Interviewer: What is the target?

Designer: A MarR-type helix-turn-helix protein from Nakamurella, possibly just one domain of it. The binder is a nanobody.

Interviewer: Here is the target sequence: MGDAEDATVTAAAAALRELILAGEKYRQVASAHLGLDVGAAQAVSYLYSRGAMGQRDLGVLLGFNTSSITALVDRLERDRIARRLPHPTDRRRTVLQLTEDGRAAVDALGPWFVAAFDDIEPAAMPTVTAALSTIAENLRVQTQDMAARRPAKASGADGR

And the starting nanobody, numbered sequentially along its chain: QVQLVETGGGLVQAGGSLRLSCATSGFTVSDFYMGWYRQAPGKERELVASIENLGITKYADSVKGRFTISRDNAKNTISLEMNSLKPDDTAVYYCNIVGYYYDDGDNWGQGTQVTVSS

Computed backbone of the complex, before any changes:
Amino acid sequence: MGDAEDATVTAAAAALRELILAGEKYRQVASAHLGLDVGAAQAVSYLYSRGAMGQRDLGVLLGFNTSSITALVDRLERDRIARRLPHPTDRRRTVLQLTEDGRAAVDALGPWFVAAFDDIEPAAMPTVTAALSTIAENLRVQTQDMAARRPAKASGADGR
Amino acid sequence: QVQLVETGGGLVQAGGSLRLSCATSGFTVSDFYMGWYRQAPGKERELVASIENLGITKYADSVKGRFTISRDNAKNTISLEMNSLKPDDTAVYYCNIVGYYYDDGDNWGQGTQVTVSS
């Protein structure tokens, strides 16, 4: 491998690491602004970006067991951030959907999140979108692979 | 009443193109994570393309670069443009809400047959 290629990948990895750290901080501050803990804010983000989904599906995305996802969903309903509806194509299931109030709360934070793209040329946005999507998918695949391997002995958990 | 009606399938030569359409009623497609699935004879149904509420799309590796999913909110439809078709794309194609699991109780449309000849 050439030295220039190694340096390019190294710089990109450093930039990605900085982006992840900044994103974690943003999520902590944004969730506090909404009066939500980080897990609840992550749930709201999935519902906002992907749309309504089953409670079980949301639990899998968050890495929550059945009792944890139930408690989270109950809180979101109590606070009128989300509601349960019958699943449109499977009568045996329910979906969780953001309420109008829940969507409006996320929309109010939108300008702060969109500002992350300030100073990026509009013509570059399709390339940025494609790159971010590819990186996010690679991270999800790598994270799934890591979770399937045996964890360090301090945790005591078996790999899956 | 919830309905999913897939159209646009047919017989096409390898390298050809087709555009599938999914007409939906009984729910708003833009509220859900929607997708196109296919099922070849003797195989399990597989997700080949999906579109999120905010418009982010994902594709199976086998169709990436050849298929394009899109959504028309005014018509409450989703579509699948299929280019550079291969015999391995031969299947019945279905649209539905995307989830992690399915069973025989899910409400699926009849699908639309795509047959790609060599």

Where does it sit?

Designer: Its CDR1 and CDR2 meet the target's Y48 to A52, where a helix ends. CDR3 reaches the helix carrying R56 and D57, and the arginine-rich loop from H87 to R93. All structures and binding changes here are computed predictions, not observations.

Interviewer: Suppose G99D is introduced into the binder. What happens?

Designer: Binding is predicted to improve. This CDR3 glycine only grazes the target's D57. Aspartate packs and hydrogen-bonds with the target's H87 and forms a salt bridge with R93, which presumably outweighs having D57's like charge nearby. This mutant becomes the template, the design that further mutations build on.

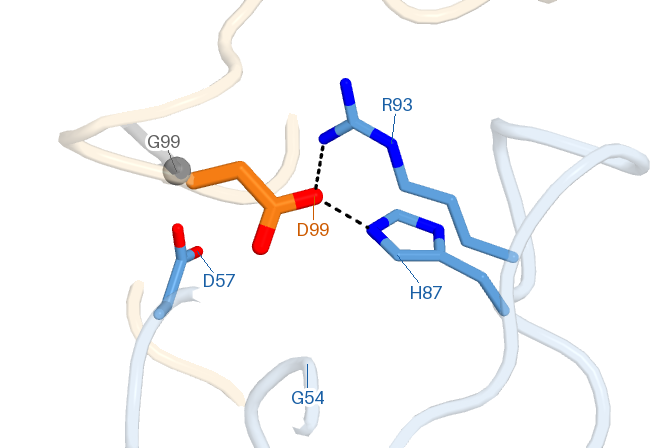
G99D near the target's D57, H87 and R93, with the old side chain gray, the new one orange and target residues blue. The close-ups each come from a single predicted structure, whose polar contacts are dashed; a bond that most other predictions lack is treated as absent in the text.

Interviewer: Does F27W+Y101R improve complementarity?

Designer: No, predicted binding is far worse, with no reliable pose. In the template, CDR1's F27 rests on the target's P88, while CDR3's Y101 brushes D57 and V60. Tryptophan may crowd the proline, or arginine may be unwelcome near a basic loop, but I can't separate the two.

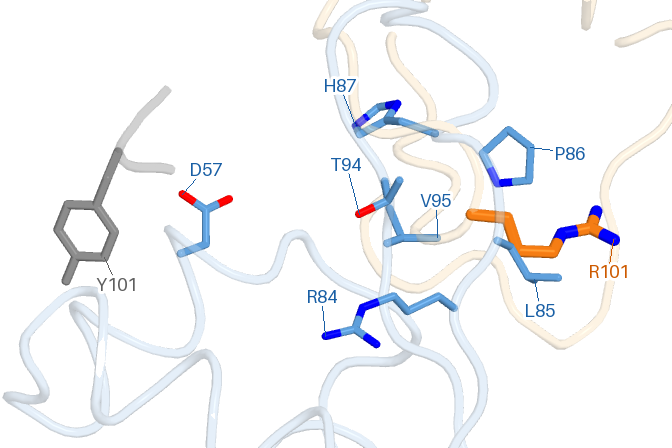
Y101R overlaid on the template's pose, with the target's D57 and R84 to H87.

Interviewer: After D31K+E52W, does the binder hold on more or less avidly?

Designer: Much less avidly, the model suggests, and it finds no convincing placement. CDR1's D31 bonds backbone to backbone with the target's A52, which lysine could in principle preserve. CDR2's E52 forms a salt bridge with the target's R50, which tryptophan cannot. Losing two acids beside a basic surface is a plausible cause.

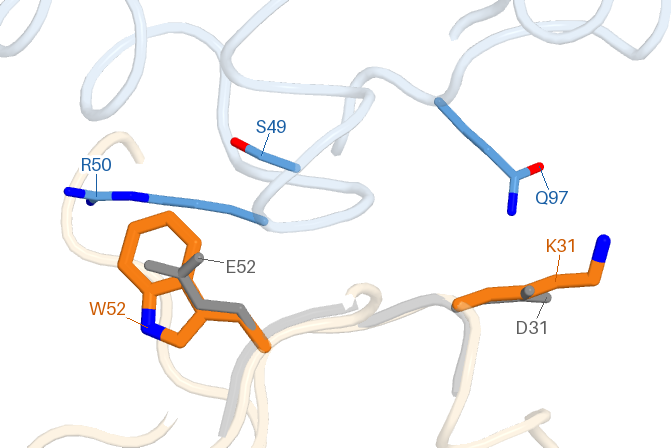
D31K+E52W overlaid on the template's pose, with the target's S49, R50 and Q97.

Interviewer: How would you characterise the impact of L54E+I97V on the bound state?

Designer: It is predicted to be severely destabilised, leaving the pose uncertain. CDR2's L54 packs on the target's Y48 and S49 and shares a backbone hydrogen bond with S49. CDR3's I97 packs on H87 and P88. One mutation charges a greasy side chain and the other shortens one, so either could cost packing.

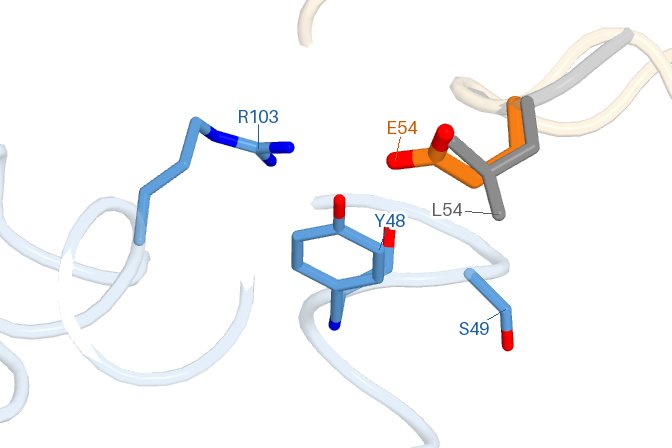
L54E overlaid on the template's pose, with the target's Y48, S49 and R103.

Interviewer: Does F27N+F32W+Y101W+Y102S tend to improve or spoil binding?

Designer: It tends to spoil it badly in the prediction, with no dependable complex. Four aromatics change together. In CDR1, F27 and F32 both cover the target's P88, and F32 also meets A52 and V95. In CDR3, Y101 skims D57 and V60, and Y102 lies against R93. Disturbed packing around the proline is one possible explanation.

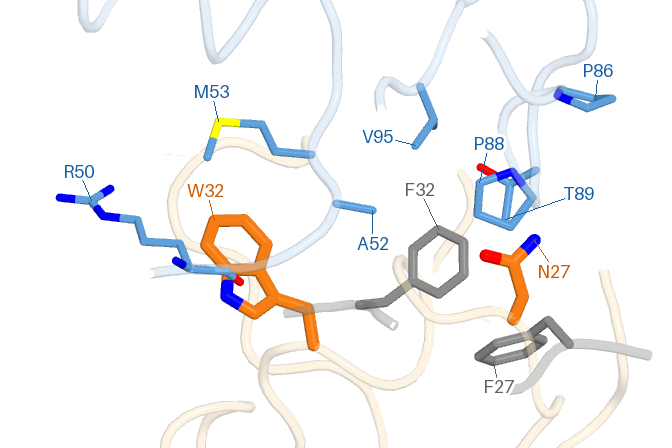
F32W and F27N, with target residues including A52, P88 and V95.

Interviewer: Tell me whether F32Y+D99E gains or loses affinity.

Designer: It loses predicted affinity, and the binder sits differently. Y32 keeps the target's P88 but trades A52 and V95 for L85 and a hydrogen bond to P86's backbone. E99 keeps the R93 salt bridge and stays near D57, but leaves H87 for M53 and the backbone of G54. Each side chain is only slightly longer, yet together they seem to fit the original pose less well.

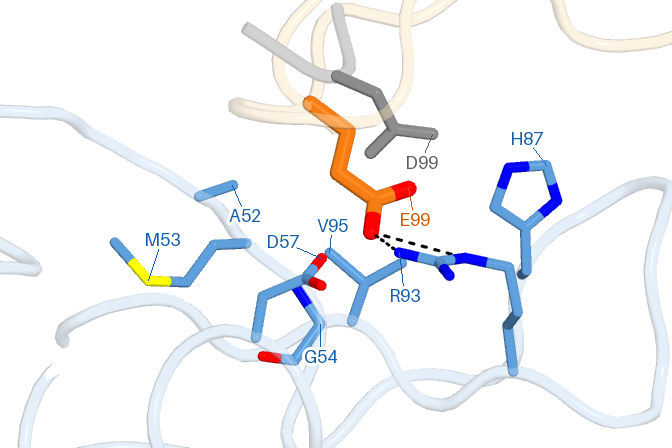
D99E with the old binder overlaid on the new pose, near the target's M53, G54, H87 and R93.

Interviewer: Suppose we introduce N53G+D99G+Y100I+D106E. What then?

Designer: Binding would probably weaken sharply, and no trustworthy pose emerges. CDR2's N53 packs on the target's R50 and G51 and makes backbone bonds with S49 and R50, which a flexible glycine might loosen. In CDR3, D99G gives up the H87 and R93 contacts, while Y100 has only a faint touch on D57 to lose. D106 bonds with T89's backbone and pairs with R91, a fit that glutamate might overshoot. No single culprit stands out.

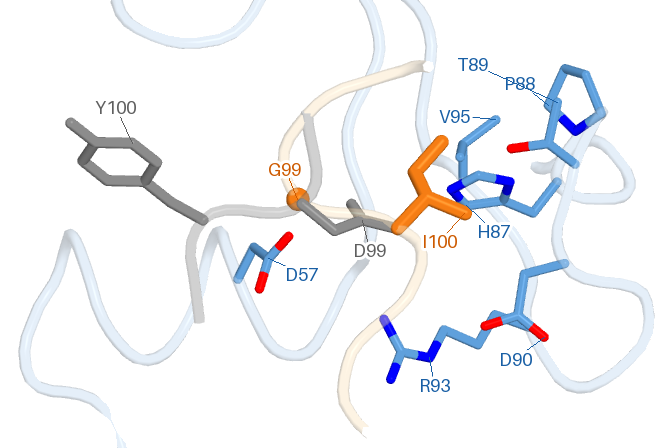
Y100I and D99G overlaid on the template's pose, with target residues including D57, H87 and R93.

Interviewer: Does Y33D make a better match with the target?

Designer: No, computed binding falls steeply, and the model cannot settle on a pose. In the template, CDR1's Y33 bonds to the target's R50 through the backbone, so that contact doesn't explain the loss. The ring may help shape the binder's loops. Evidently an acid near an arginine is not automatically a gain.

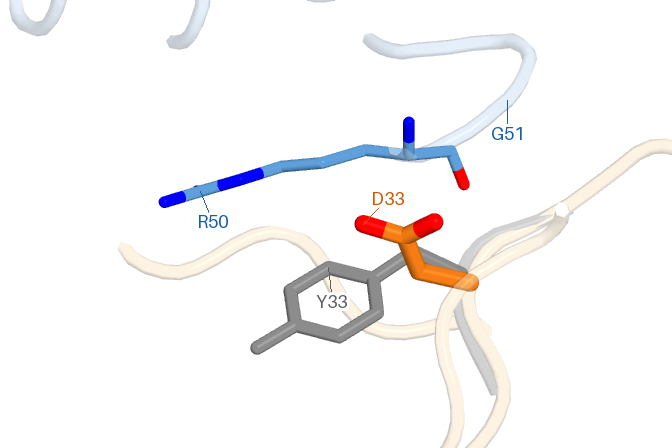
Y33D overlaid on the template's pose, with the target's R50 and G51.

Interviewer: After L54H, is binding more or less avid?

Designer: Less avid, according to the prediction. Histidine keeps leucine's contacts with the target's Y48 and S49, and adds hydrogen bonds to R103 and Y48's backbone. The binder's neighbouring N53 also gains a bond to Y48's backbone, but loses its backbone bond with R50. The new polar contacts may not repay that loss or the cost of shedding water.

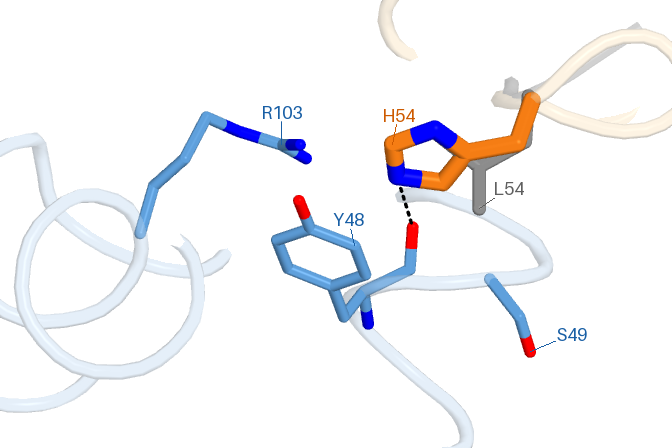
L54H beside the target's Y48, S49 and R103.

Interviewer: What does F32Y+Y102W do to the bound state?

Designer: The model has it greatly destabilised, with no credible arrangement. The binder's F32 gains a hydroxyl amid the target's A52, P88 and V95, and Y102 becomes bulkier against R93. Both mutants carrying F32Y fare worse, suggesting a preference for a nonpolar ring, though neither isolates it.

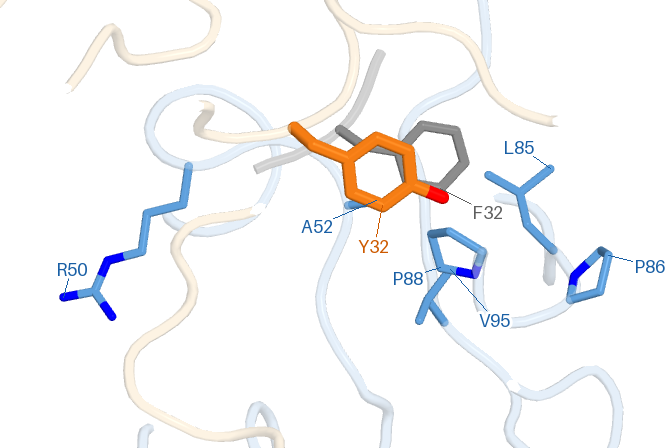
F32Y, with target residues including A52, P86, P88 and V95.

Interviewer: Does D99F tend to help or spoil binding?

Designer: It is expected to spoil it. Phenylalanine packs on the target's H87 and R93, but forfeits aspartate's hydrogen bond and salt bridge. Elsewhere, the binder's L4 and Y100 gain packing on T89 and L61 respectively, and its D103 pairs with R92. Those gains apparently don't replace the polar contacts.

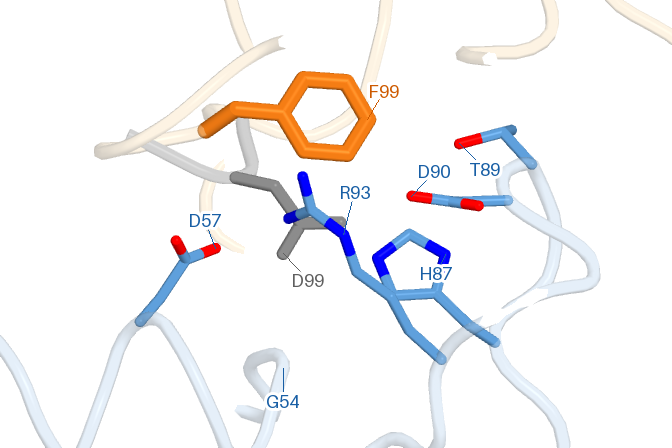
D99F near the target's D57, H87 and R93.

Interviewer: Tell me whether E52F+Y101D gains or loses affinity.

Designer: It loses a great deal of predicted affinity, and its placement is unresolved. The binder's E52 again surrenders its salt bridge with the target's R50, while Y101D puts an acid near the target's acidic D57. Both look unfavourable, and either could be responsible.

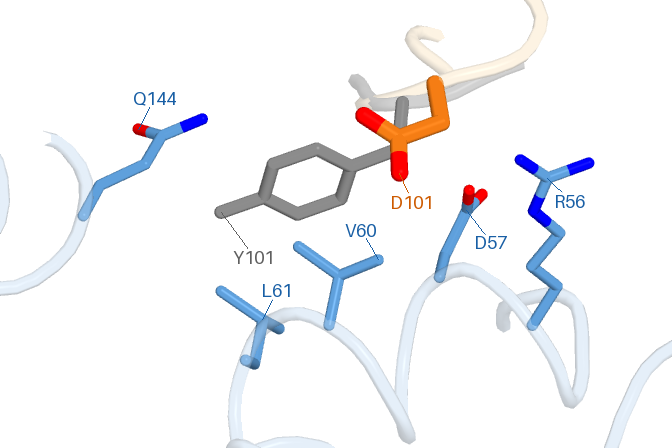
Y101D, with target residues including R56, D57 and V60.

Interviewer: Suppose N53R+G105Y goes in. What happens to binding?

Designer: It would likely improve greatly. R53 preserves asparagine's contacts with the target's S49, R50 and G51 and adds a hydrogen bond to Y48's backbone, despite the like charge of nearby R103. In CDR3, G105 scarcely reaches T89, D90 and R92, whereas tyrosine packs on H87, T89, D90 and R93. Both may contribute by adding contact to an existing fit. This becomes the template.

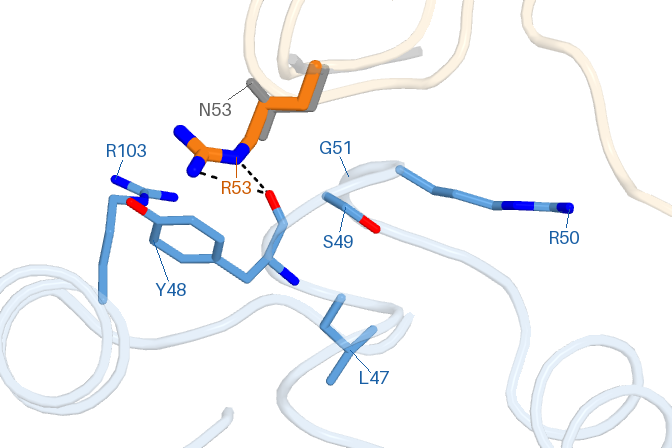
N53R beside the target's L47 to G51 and R103.

Interviewer: Does T28S+I56F+K58S+D99G improve complementarity?

Designer: Yes, modelled binding improves. Neither threonine nor serine at CDR1's position 28 makes lasting contact. In CDR2, I56 only brushes the target's T129 and S133, while phenylalanine packs on S133 and R140. K58S swaps a salt bridge with E137 for a hydrogen bond, and removes a positive charge near R50 and R140, probably easing repulsion.

D99G gives up its H87 and R93 bonds, and the binder's I97 loses H87 too. Meanwhile, its Y101 gains a backbone bond to D57 and its D104 pairs with R56. So D99 is dispensable in this combination, though its removal may not itself help. This is the new template.

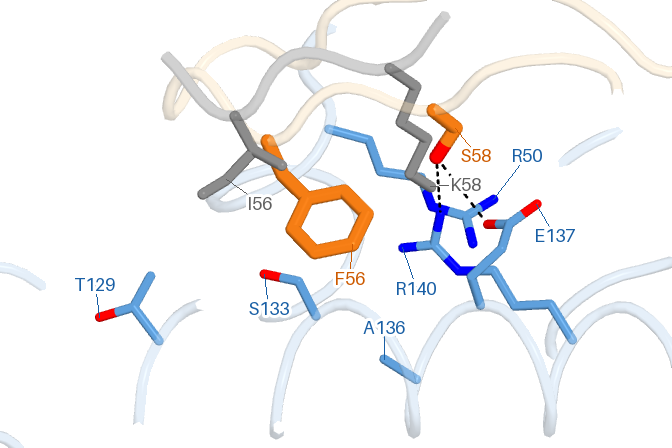
K58S and I56F, with target residues including R50, S133, E137 and R140.

Interviewer: After L54Y, does it bind more or less avidly?

Designer: Far less avidly, the prediction says, with no secure pose. Leucine fits against the target's Y48 and S49, and tyrosine may be too bulky or polar there. Glutamate, histidine and tyrosine all appear in poorer mutants, although glutamate comes with a second mutation.

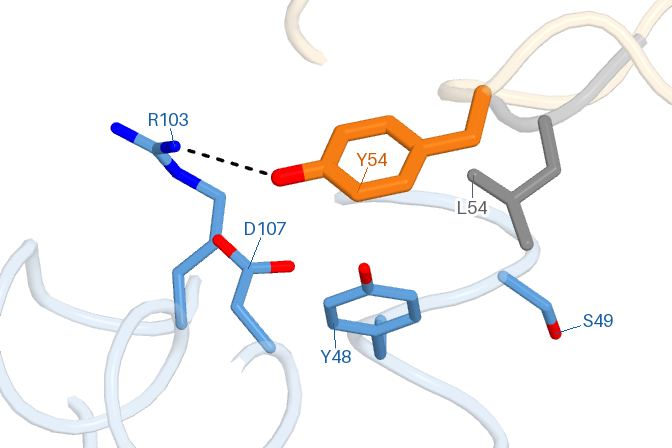
L54Y, with the target's Y48, S49, R103 and D107.

Interviewer: Which design comes out best?

Designer: The one carrying T28S+N53R+I56F+K58S+G105Y, with glycine back at 99. It has a confidently modelled interface and is predicted to bind far better than the start: QVQLVETGGGLVQAGGSLRLSCATSGFSVSDFYMGWYRQAPGKERELVASIERLGFTSYADSVKGRFTISRDNAKNTISLEMNSLKPDDTAVYYCNIVGYYYDDYDNWGQGTQVTVSS

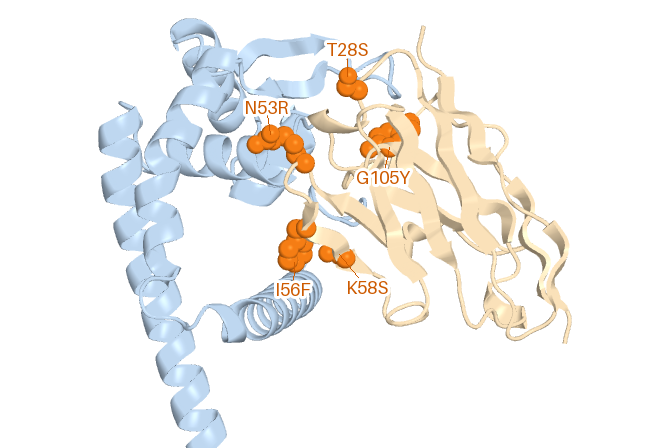
The final complex, with the target pale blue, the binder pale orange and side chains that differ from the start as orange spheres.

Interviewer: So what does this target want from a binder?

Designer: The predictions favour backbone pairing from binder positions 31, 33, 53 and 54 to the target's S49, R50 and A52, and from 106 and 107 to T89. They favour nonpolar F27, F32 and I97 around the target's P88, with leucine at 54 and tyrosine at 33. The binder's acids E52, D104 and D106 meet target arginines, and Y100 and Y101 cover V60.

The gains come in groups: arginine at 53 with tyrosine at 105, then a set including phenylalanine at 56 and a small, neutral serine at 58. Aspartate at 99 helps on its own but isn't essential. Avoid phenylalanine at 99, aspartate at 33 and polar rings at 54, and be wary of enlarging F32 or replacing E52 with an aromatic.